# Antibody mutations at a ferredoxin interface

The target is a ferredoxin from Planctomycetota: MCLLLLSFCGQSVTQAEGQLRAVVDREKCNGCETCVDICPEVFAIEDERAVVKLDPLPARLKDCAVEAAGECMAGAITTVEG

Starting antibody Fv, numbered sequentially along each of its heavy and light chains: VH: QVQLQQSGPELVRPGASVKMSCKASGYTFTTYIMHWVKQRPGQALEWIGMILPRRGRVTLNQKFRGKATLNVDKSSNTAYMQLSSLTSEDSAVYYCARGYYGLRYWGQGTTLTVSS VL: DIQMTQSPASLSASVGETVTITCRASENIFDNLTWYQQKQGKSPQLLVYNANTLAEGVPSRFSGSGSGTQFSLKINSLQPEDFGGYFCQHQYVPPATFGGGTKLEVK

The two are predicted to dock like this:
């Protein structure tokens, strides 16, 4: 089986996925702090608005940042790749 | 599948208290906000409040302060709402609903009847 | 509190017609307007969030529009299953108030 693979086994090179980033639209943000409650390592409050304090997101925090975006009542948080 | 299973109908007398439950399954209970909504027969929906189970943080509609108390039991993935000092105005269907870009998943409702 | 004024309160229409329901917020809520459908005796179901984004599984004959204080839900080519209750909700700041609702009835 593997004797023929030097000519037919391409190693699959998975491209590195883009890093997930959280972005806060401070004009929309109302300062409710839900994002801090959900994902305190990524979000903080400065000047009565949410800010992102970890950028790009560590892999272990991707889920809570995505959850914070979906739970933001003001719709001020998005997550983007790249 | 996300499911919210609410406790059964309640028939109670004025002045009593009632505690109703909303058992969640199919998702990580502690990271999604649970909302509570009231609907009297033939009437519009009223937002009661919300609770984030991870921290137990409650935000109540001022209209329901002193009336509604929201809690969770993280070990059983269950949200609770207690209504106190019941009157006929409290007769309604009560929904739990899980947030995530709107109230995305709803329980089947708990009917409360307060009979004089 | 932000008040949501929804109109009309009731609406009669025939299958195949196009209808529009409106919702007005007393203050700027940006695009934080959500639409729900509620059939008789059933729990509400999410239709549109962020003013114009359809939830999963919602037919493309539904569309939401608007921003700021003026919002609309449009239903093109009504189907029999579309009759029932509709209501809007803002989620910008607590309390997340609902509109008064629209009952869509078959003519």
């Amino acid at each position: 089986m593997c004797l023929l693979l030097l000519s037919f086994c391409g190693q699959s090179v998975t491209q590195a996925e883009g890093q997930l980033r959280a972005v806060v639209d401070r004009e929309k943000c109302n300062g409710c702090e839900t994002c801090v409650d959900i994902c305190p390592e990524v979000f903080a409050i400065e000047d009565e608005r949410a800010v992102v304090k970890l950028d790009p997101l560590p892999a272990r925090l991707k889920d809570c940042a995505v959850e914070a975006a979906g739970e933001c009542m003001a719709g001020a948080i998005t997550t983007v790749e790249g | 599948q996300v499911q919210l299973q609410q406790s059964g109908p309640e028939l109670v007398r004025p002045g009593a208290s009632v505690k109703m439950s909303c058992k969640a399954s199919g998702y990580t209970f502690t990271t999604y906000i649970m909302h509570w909504v009231k609907q009297r027969p033939g009437q519009a929906l009223e937002w009661i409040g919300m609770i984030l189970p991870r921290r137990g943080r409650v935000t109540l509609n001022q209209k329901f302060r002193g009336k509604a108390t929201l809690n969770v039991d993280k070990s059983s993935n269950t949200a609770y709402m207690q209504l106190s000092s019941l009157t006929s105005e409290d007769s309604a269907v009560y929904y739990c609903a899980r947030g995530y870009y709107g109230l995305r998943y709803w329980g089947q409702g708990t009917t409360l009847t307060v009979s004089s | 509190d932000i008040q949501m004024t929804q109109s009309p309160a009731s609406l009669s229409a025939s299958v195949g017609e196009t209808v529009t329901i409106t919702c007005r917020a007393s203050e700027n809520i940006f695009d934080n307007l959500t639409w729900y459908q509620q059939k008789q005796g059933k729990s509400p179901q999410l239709l549109v969030y962020n003013a114009n984004t359809l939830a999963e599984g919602v037919p493309s004959r539904f569309s939401g529009s608007g921003s700021g204080t003026q919002f609309s839900l449009k239903i093109n080519s009504l189907q029999p299953e579309d009759f029932g209750g509709y209501f809007c909700q803002h989620q910008y700041v607590p309390p997340a108030t609902f509109g008064g609702g629209t009952k869509l009835e078959v003519k």

Binding has not been measured, and all structures and effects described here are computational predictions.

## Heavy p.Thr31His and light p.Gln91Asn

Heavy Thr31 grazes target Ile38, Glu67 and Glu71, while light Gln91 packs against target Met73. Once both mutations are made, the binder is predicted to grip far more loosely than the parent sequence, meaning the best design so far. The mutant has no reliable bound arrangement, so contacts cannot explain the loss. The starting sequence remains the parent.

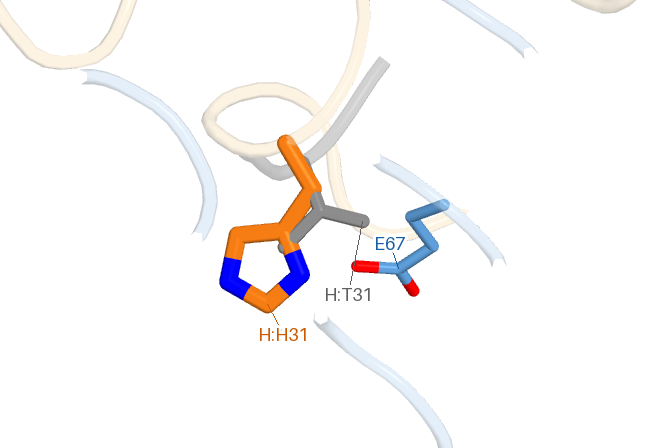
Heavy p.Thr31His near target Glu67, with the old side chain gray, the new one orange and the target blue. Each close-up shows one of several predicted models, with close polar atoms joined by dashes; the description keeps to bonds found in a majority of the models.

## Heavy p.Arg54Pro and p.Arg55Asn

Heavy Arg54 brushes target Asp37 and Ile38, and heavy Arg55 rests against Asp37. With these mutations in place, predicted binding stays level. Pro54 makes no lasting contact, but Asn55 hydrogen-bonds to Asp37 and light Pro94 meets target Met73, possibly compensating. Neither mutation is kept.

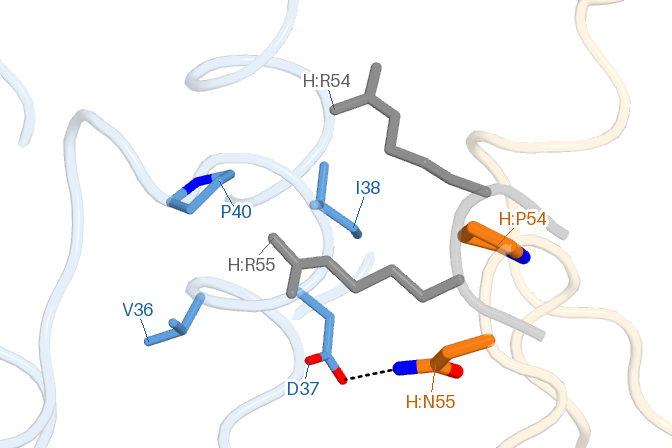
Heavy p.Arg54Pro and p.Arg55Asn with target Val36, Asp37, Ile38 and Pro40.

## Heavy p.Tyr32His and p.Ile33Leu

Both original residues, in CDR-H1, pack against target Glu71, and Ile33 also hydrogen-bonds to it through the backbone. Relative to the parent sequence, the pair is likely beneficial for binding. His32 packs against and hydrogen-bonds to target Glu67 and Glu71. Leu33 keeps the backbone bond and reaches target Thr34 and Met73, and heavy His35 also gains Met73. A hydrogen-bond donor between glutamates and fuller cover of the nonpolar methionine may both contribute. This mutant becomes the parent sequence.

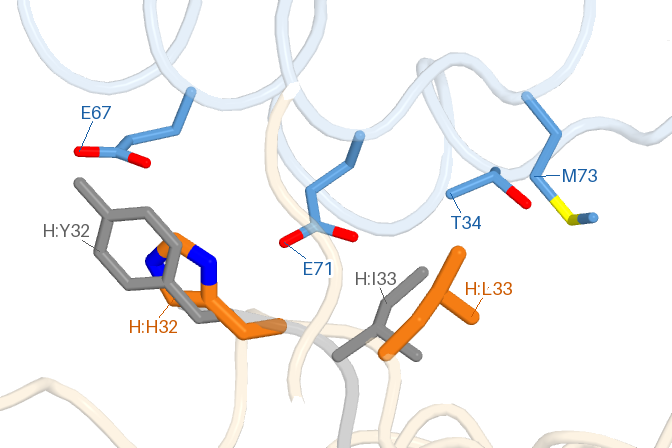
Heavy p.Tyr32His and p.Ile33Leu with target Thr34, Glu67, Glu71 and Met73.

## Heavy p.Tyr100Leu and p.Tyr101Ala

In CDR-H3, Tyr100 lies against target Glu67 and Gly70, while Tyr101 covers target Ala69 and Gly70 and forms a backbone-to-backbone hydrogen bond with Gly70. For this mutant, binding probably deteriorates. Leu100 retains only Gly70, and Ala101 scarcely reaches it. Alanine and glycine leave the target helix exposed, which plausibly suits broad aromatic rings. The parent sequence stands.

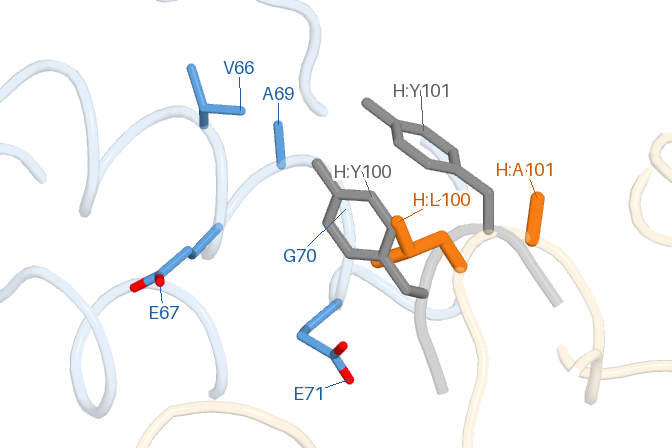
Heavy p.Tyr100Leu and p.Tyr101Ala with target Val66, Glu67, Ala69, Gly70 and Glu71.

## Heavy p.Thr31Phe and p.Tyr101Thr

Heavy Thr31 skims target Ile38 and Glu71, and heavy Tyr101 covers target Ala69 and Gly70. With these mutations, the binder likely ranks below the parent sequence. Phe31 packs against target Glu67, and Thr101 preserves the backbone bond to Gly70 without the ring's packing. That bond alone may be insufficient, although Phe31 could share responsibility. The mutant is dropped.

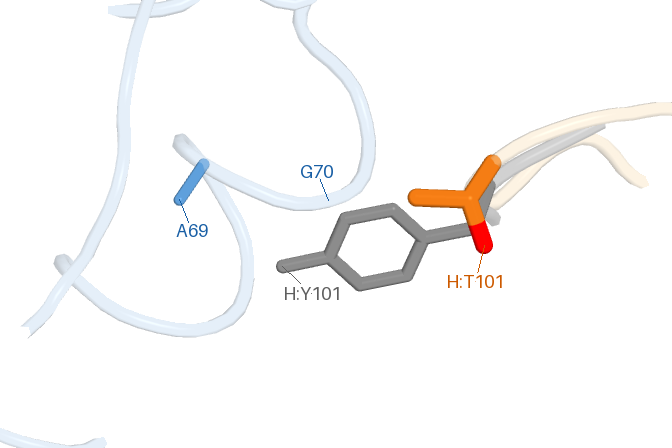
Heavy p.Tyr101Thr with target Ala69 and Gly70.

## Heavy p.Arg54Gln and light p.Asn32Met

Heavy Arg54 now hydrogen-bonds to the target backbone at Asp37 and Ile38, as light Asn32 does at Met73 and Ala74. The predicted binding verdict on this pair is neutral. Gln54 keeps the Asp37 bond, and Met32 packs against target Ala74 and Gly75, suggesting that nonpolar contact can replace hydrogen bonding on this loop. The parent sequence is unchanged.

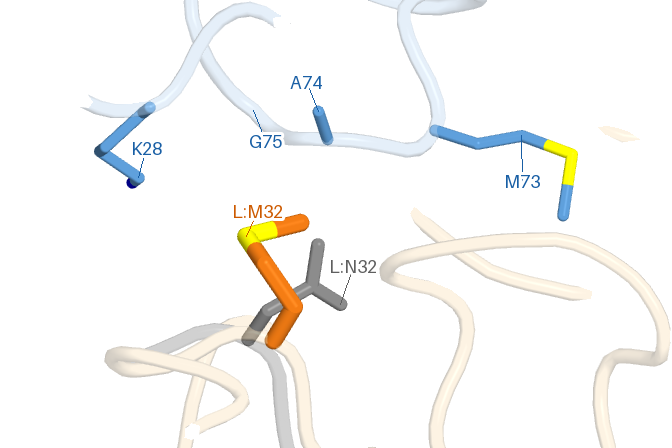
Light p.Asn32Met with target Lys28, Met73, Ala74 and Gly75.

## Heavy p.Leu52Ile and p.Arg55Lys

Both CDR-H2 residues meet target Asp37, Leu52 by packing and Arg55 through a salt bridge. Once the mutations are made, the binder is expected to grip about as tightly as the parent sequence. Ile52 and Lys55 reproduce those contacts, consistent with their preserved nonpolar character and positive charge, respectively. Neither is carried forward.

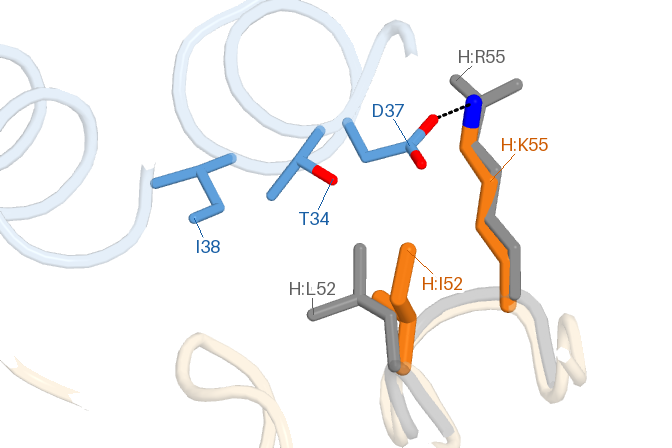
Heavy p.Leu52Ile and p.Arg55Lys with target Thr34, Asp37 and Ile38.

## Light p.Gln91Pro and p.Tyr92Asn

In CDR-L3, Gln91 packs against target Met73, while Tyr92 contacts target Lys28 and Ala74 and bonds to target Asn30 through its backbone. With both mutations in place, modelled binding holds steady. Pro91 only grazes Met73, and Asn92 loses Lys28 but keeps Ala74 and the backbone bond. The lost packing appears dispensable. The parent sequence is retained.

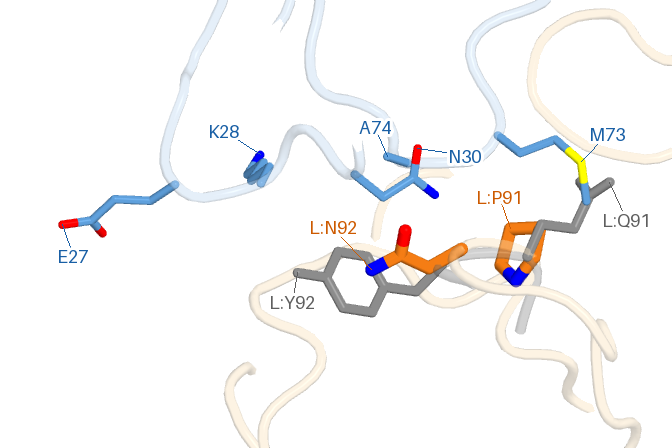
Light p.Gln91Pro and p.Tyr92Asn with target Glu27, Lys28, Asn30, Met73 and Ala74.

## Heavy p.Gly99Ile and p.Tyr100Leu

Heavy Gly99 makes marginal contact with target Glu71, and heavy Tyr100 lies against target Glu67 and Gly70. Relative to the parent sequence, these mutations are likely detrimental to binding. Ile99 adds packing against Glu71 and target Met73, but Leu100 again loses Glu67, and heavy His32 loses its Glu67 packing and Glu71 bond. Those losses may outweigh the gain. The mutant is discarded.

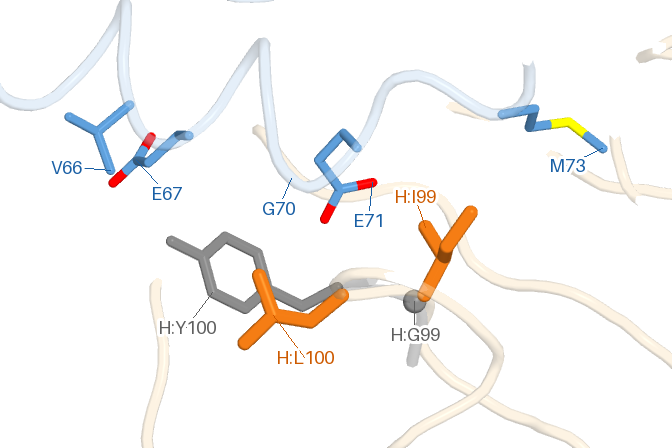
Heavy p.Gly99Ile and p.Tyr100Leu with target Val66, Glu67, Gly70, Glu71 and Met73.

## Heavy p.Tyr101Pro and light p.Tyr92Trp

Heavy Tyr101 holds target Ala69 and Gly70, while light Tyr92 contacts target Lys28, Asn30 and Ala74. For this mutant, binding probably deteriorates sharply. Pro101 loses steady contact, Trp92 keeps its packing but not the Asn30 backbone bond, and heavy Leu33 and His35 leave target Met73. Proline lacks both an aromatic ring and a backbone NH, making it the more plausible cause. Neither mutation is kept.

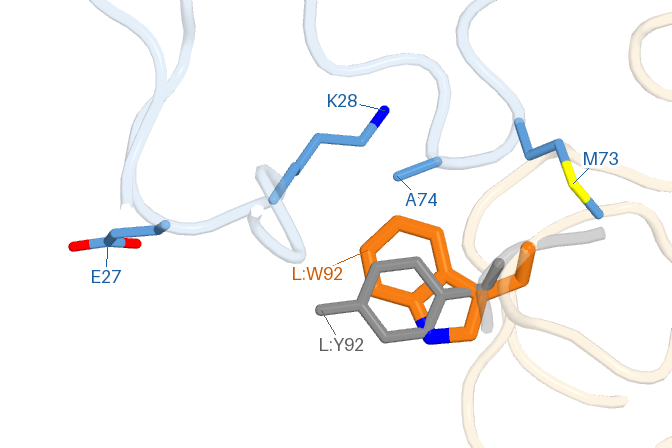
Light p.Tyr92Trp with target Glu27, Lys28, Met73 and Ala74.

## Heavy p.Leu52Lys and light p.Gln91Tyr

Heavy Leu52 rests against target Asp37, and light Gln91 against target Met73. With these mutations, the binder likely ranks far below the parent sequence. Lys52 forms a salt bridge with Asp37 and hydrogen bonds with target Thr34 and the Cys32 backbone. Tyr91 still meets Met73, but heavy Leu33 and His35 no longer do. Burying a charge or crowding the methionine could cost more than the new bonds return. The parent sequence stands.

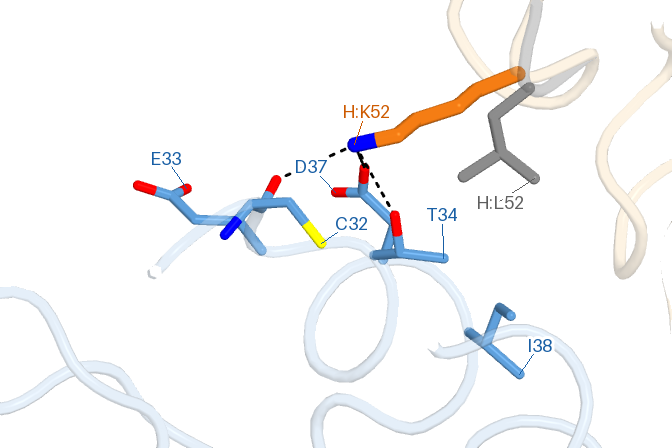
Heavy p.Leu52Lys with target Cys32, Glu33, Thr34, Asp37 and Ile38.

## Heavy p.Gly99Lys and p.Arg104Asp

Heavy Gly99 hardly reaches target Glu71, and heavy Arg104 has no persistent target contact. The predicted binding verdict on this pair is favorable. Lys99 packs against Glu71 and target Met73, while Asp104 stays clear of the target. Heavy Thr31 gains a hydrogen bond to target Glu67 as heavy His32 loses its bonds to the glutamates. Lysine may supply a long nonpolar stem and a positive charge near acidic residues, but no salt bridge appears, and Asp104 could act indirectly. This mutant becomes the parent sequence.

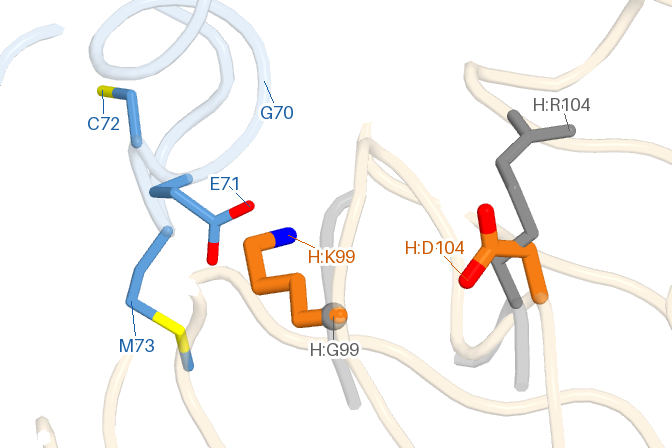
Heavy p.Gly99Lys and p.Arg104Asp with target Gly70, Glu71, Cys72 and Met73.

## Heavy p.Thr31Gly and p.Tyr101Asn

Heavy Thr31 now packs against target Ile38 and bonds to Glu67, and heavy Tyr101 still covers target Ala69 and Gly70. Once both mutations are made, the binder is predicted to grip far more loosely than the parent sequence. Gly31 only skims the surface, and Asn101 keeps just the backbone bond to Gly70. Lost side-chain contact at both sites probably explains the decline. The mutant is dropped.

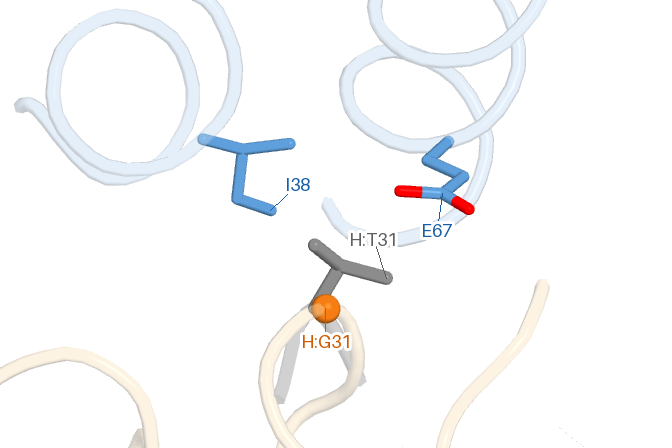
Heavy p.Thr31Gly with target Ile38 and Glu67.

## Heavy p.Leu33Ile and p.Lys99Asn

Heavy Leu33 and Lys99 both contact target Glu71 and Met73. With these mutations in place, predicted binding falls. Ile33, the starting residue, keeps its backbone bond to Glu71, and Asn99 adds hydrogen bonds there, but neither packs against Met73. Covering the methionine therefore seems more valuable than further bonding to the glutamate. The parent sequence is retained.

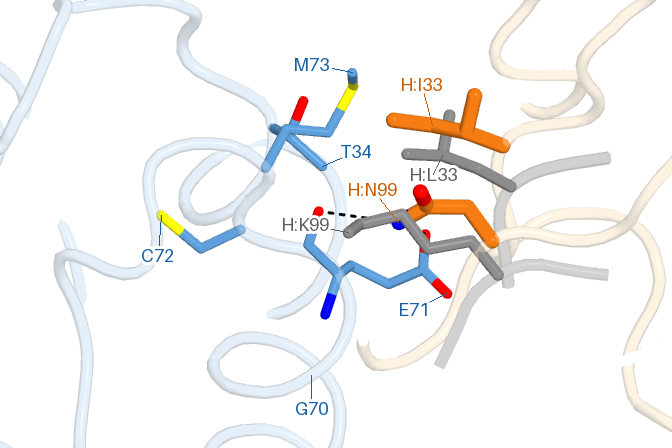
Heavy p.Leu33Ile and p.Lys99Asn with target Thr34, Gly70, Glu71, Cys72 and Met73.

## Heavy p.Thr31His and light p.Phe30Thr

Heavy Thr31 contacts target Ile38 and Glu67, and light Phe30 lies across target Glu27 and Lys28. Relative to the parent sequence, the pair is likely detrimental to binding. His31 preserves the threonine's contacts, whereas Thr30 loses Glu27, and light Asn32 and Tyr92 lose bonds to the target backbone at Ala74 and Lys28, respectively. Removing the ring may loosen the light chain's hold, though histidine's bulk could also matter. Neither mutation is kept.

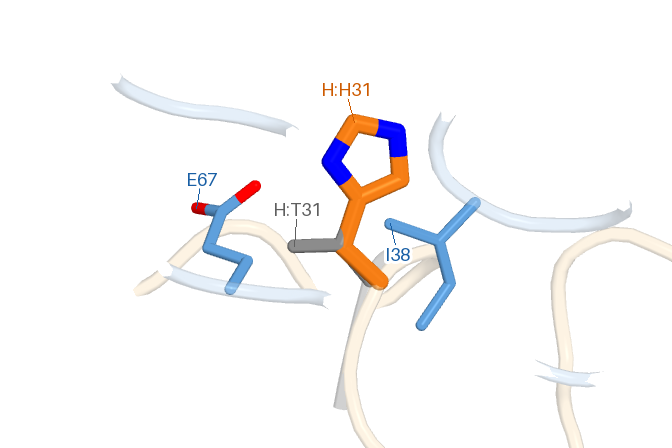
Heavy p.Thr31His with target Ile38 and Glu67.

## Heavy p.Leu52Asn and p.Tyr101Glu

Heavy Leu52 packs against target Asp37 and Ile38, and heavy Tyr101 against target Ala69 and Gly70. For this mutant, binding probably deteriorates severely. No dependable bound structure emerges, so contacts offer no explanation, although losing nonpolar surface and placing a negative charge near the target's glutamates are plausible liabilities. The parent sequence stands.

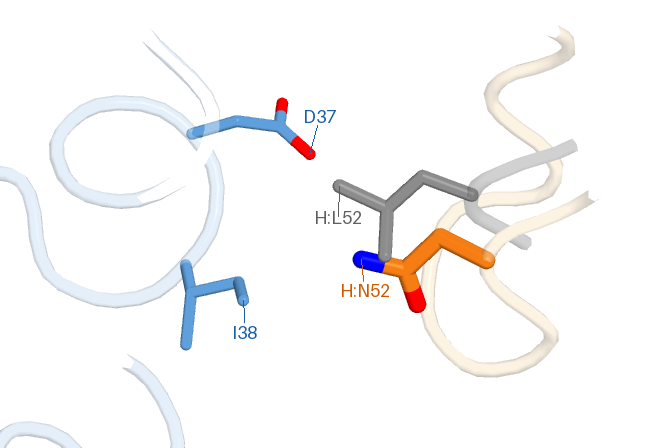
Heavy p.Leu52Asn with target Asp37 and Ile38.

## Final design and target preferences

The best design carries heavy p.Tyr32His, p.Ile33Leu, p.Gly99Lys and p.Arg104Asp. It is predicted to bind far better than the starting antibody, with moderate confidence in the modelled interface.

Final sequence: VH: QVQLQQSGPELVRPGASVKMSCKASGYTFTTHLMHWVKQRPGQALEWIGMILPRRGRVTLNQKFRGKATLNVDKSSNTAYMQLSSLTSEDSAVYYCARKYYGLDYWGQGTTLTVSS VL: DIQMTQSPASLSASVGETVTITCRASENIFDNLTWYQQKQGKSPQLLVYNANTLAEGVPSRFSGSGSGTQFSLKINSLQPEDFGGYFCQHQYVPPATFGGGTKLEVK

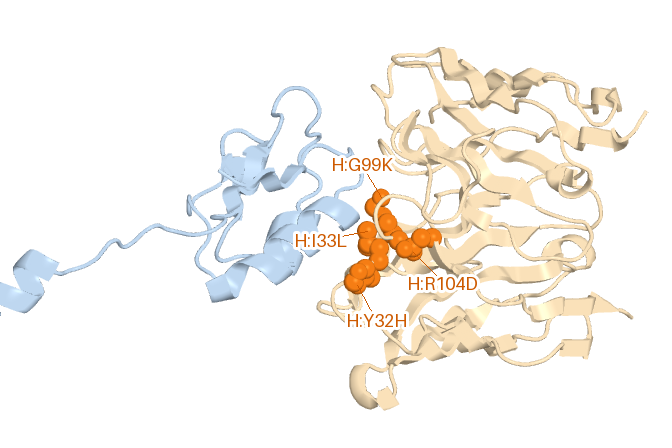
The final complex, with the target pale blue, the binder pale orange and side chains that differ from the start as orange spheres.

Because all mutations come in pairs, single-position preferences are inferences. The predictions favor enclosing target Met73 with heavy Leu33, His35, Met50 and the long side chain of Lys99, alongside light Gln91. On the adjoining target helix, they favor aromatic rings at heavy 100 and 101 over Ala69 and Gly70, with heavy Thr31 and His32 facing Glu67 and Glu71. Target Asp37 and Ile38 suit leucine or isoleucine at heavy 52, flanked by positive or hydrogen-bonding residues such as heavy Arg55 and Arg57. At target Glu27 and Lys28, the favored design keeps the ring of light Phe30 and a salt bridge from light Asp31 to Lys28.

Heavy 54 and 55 and light 32 appear tolerant of change. The predictions argue against replacing heavy Thr31, Tyr100 or Tyr101, making heavy 52 polar, or trading packing around target Met73 for extra hydrogen bonds.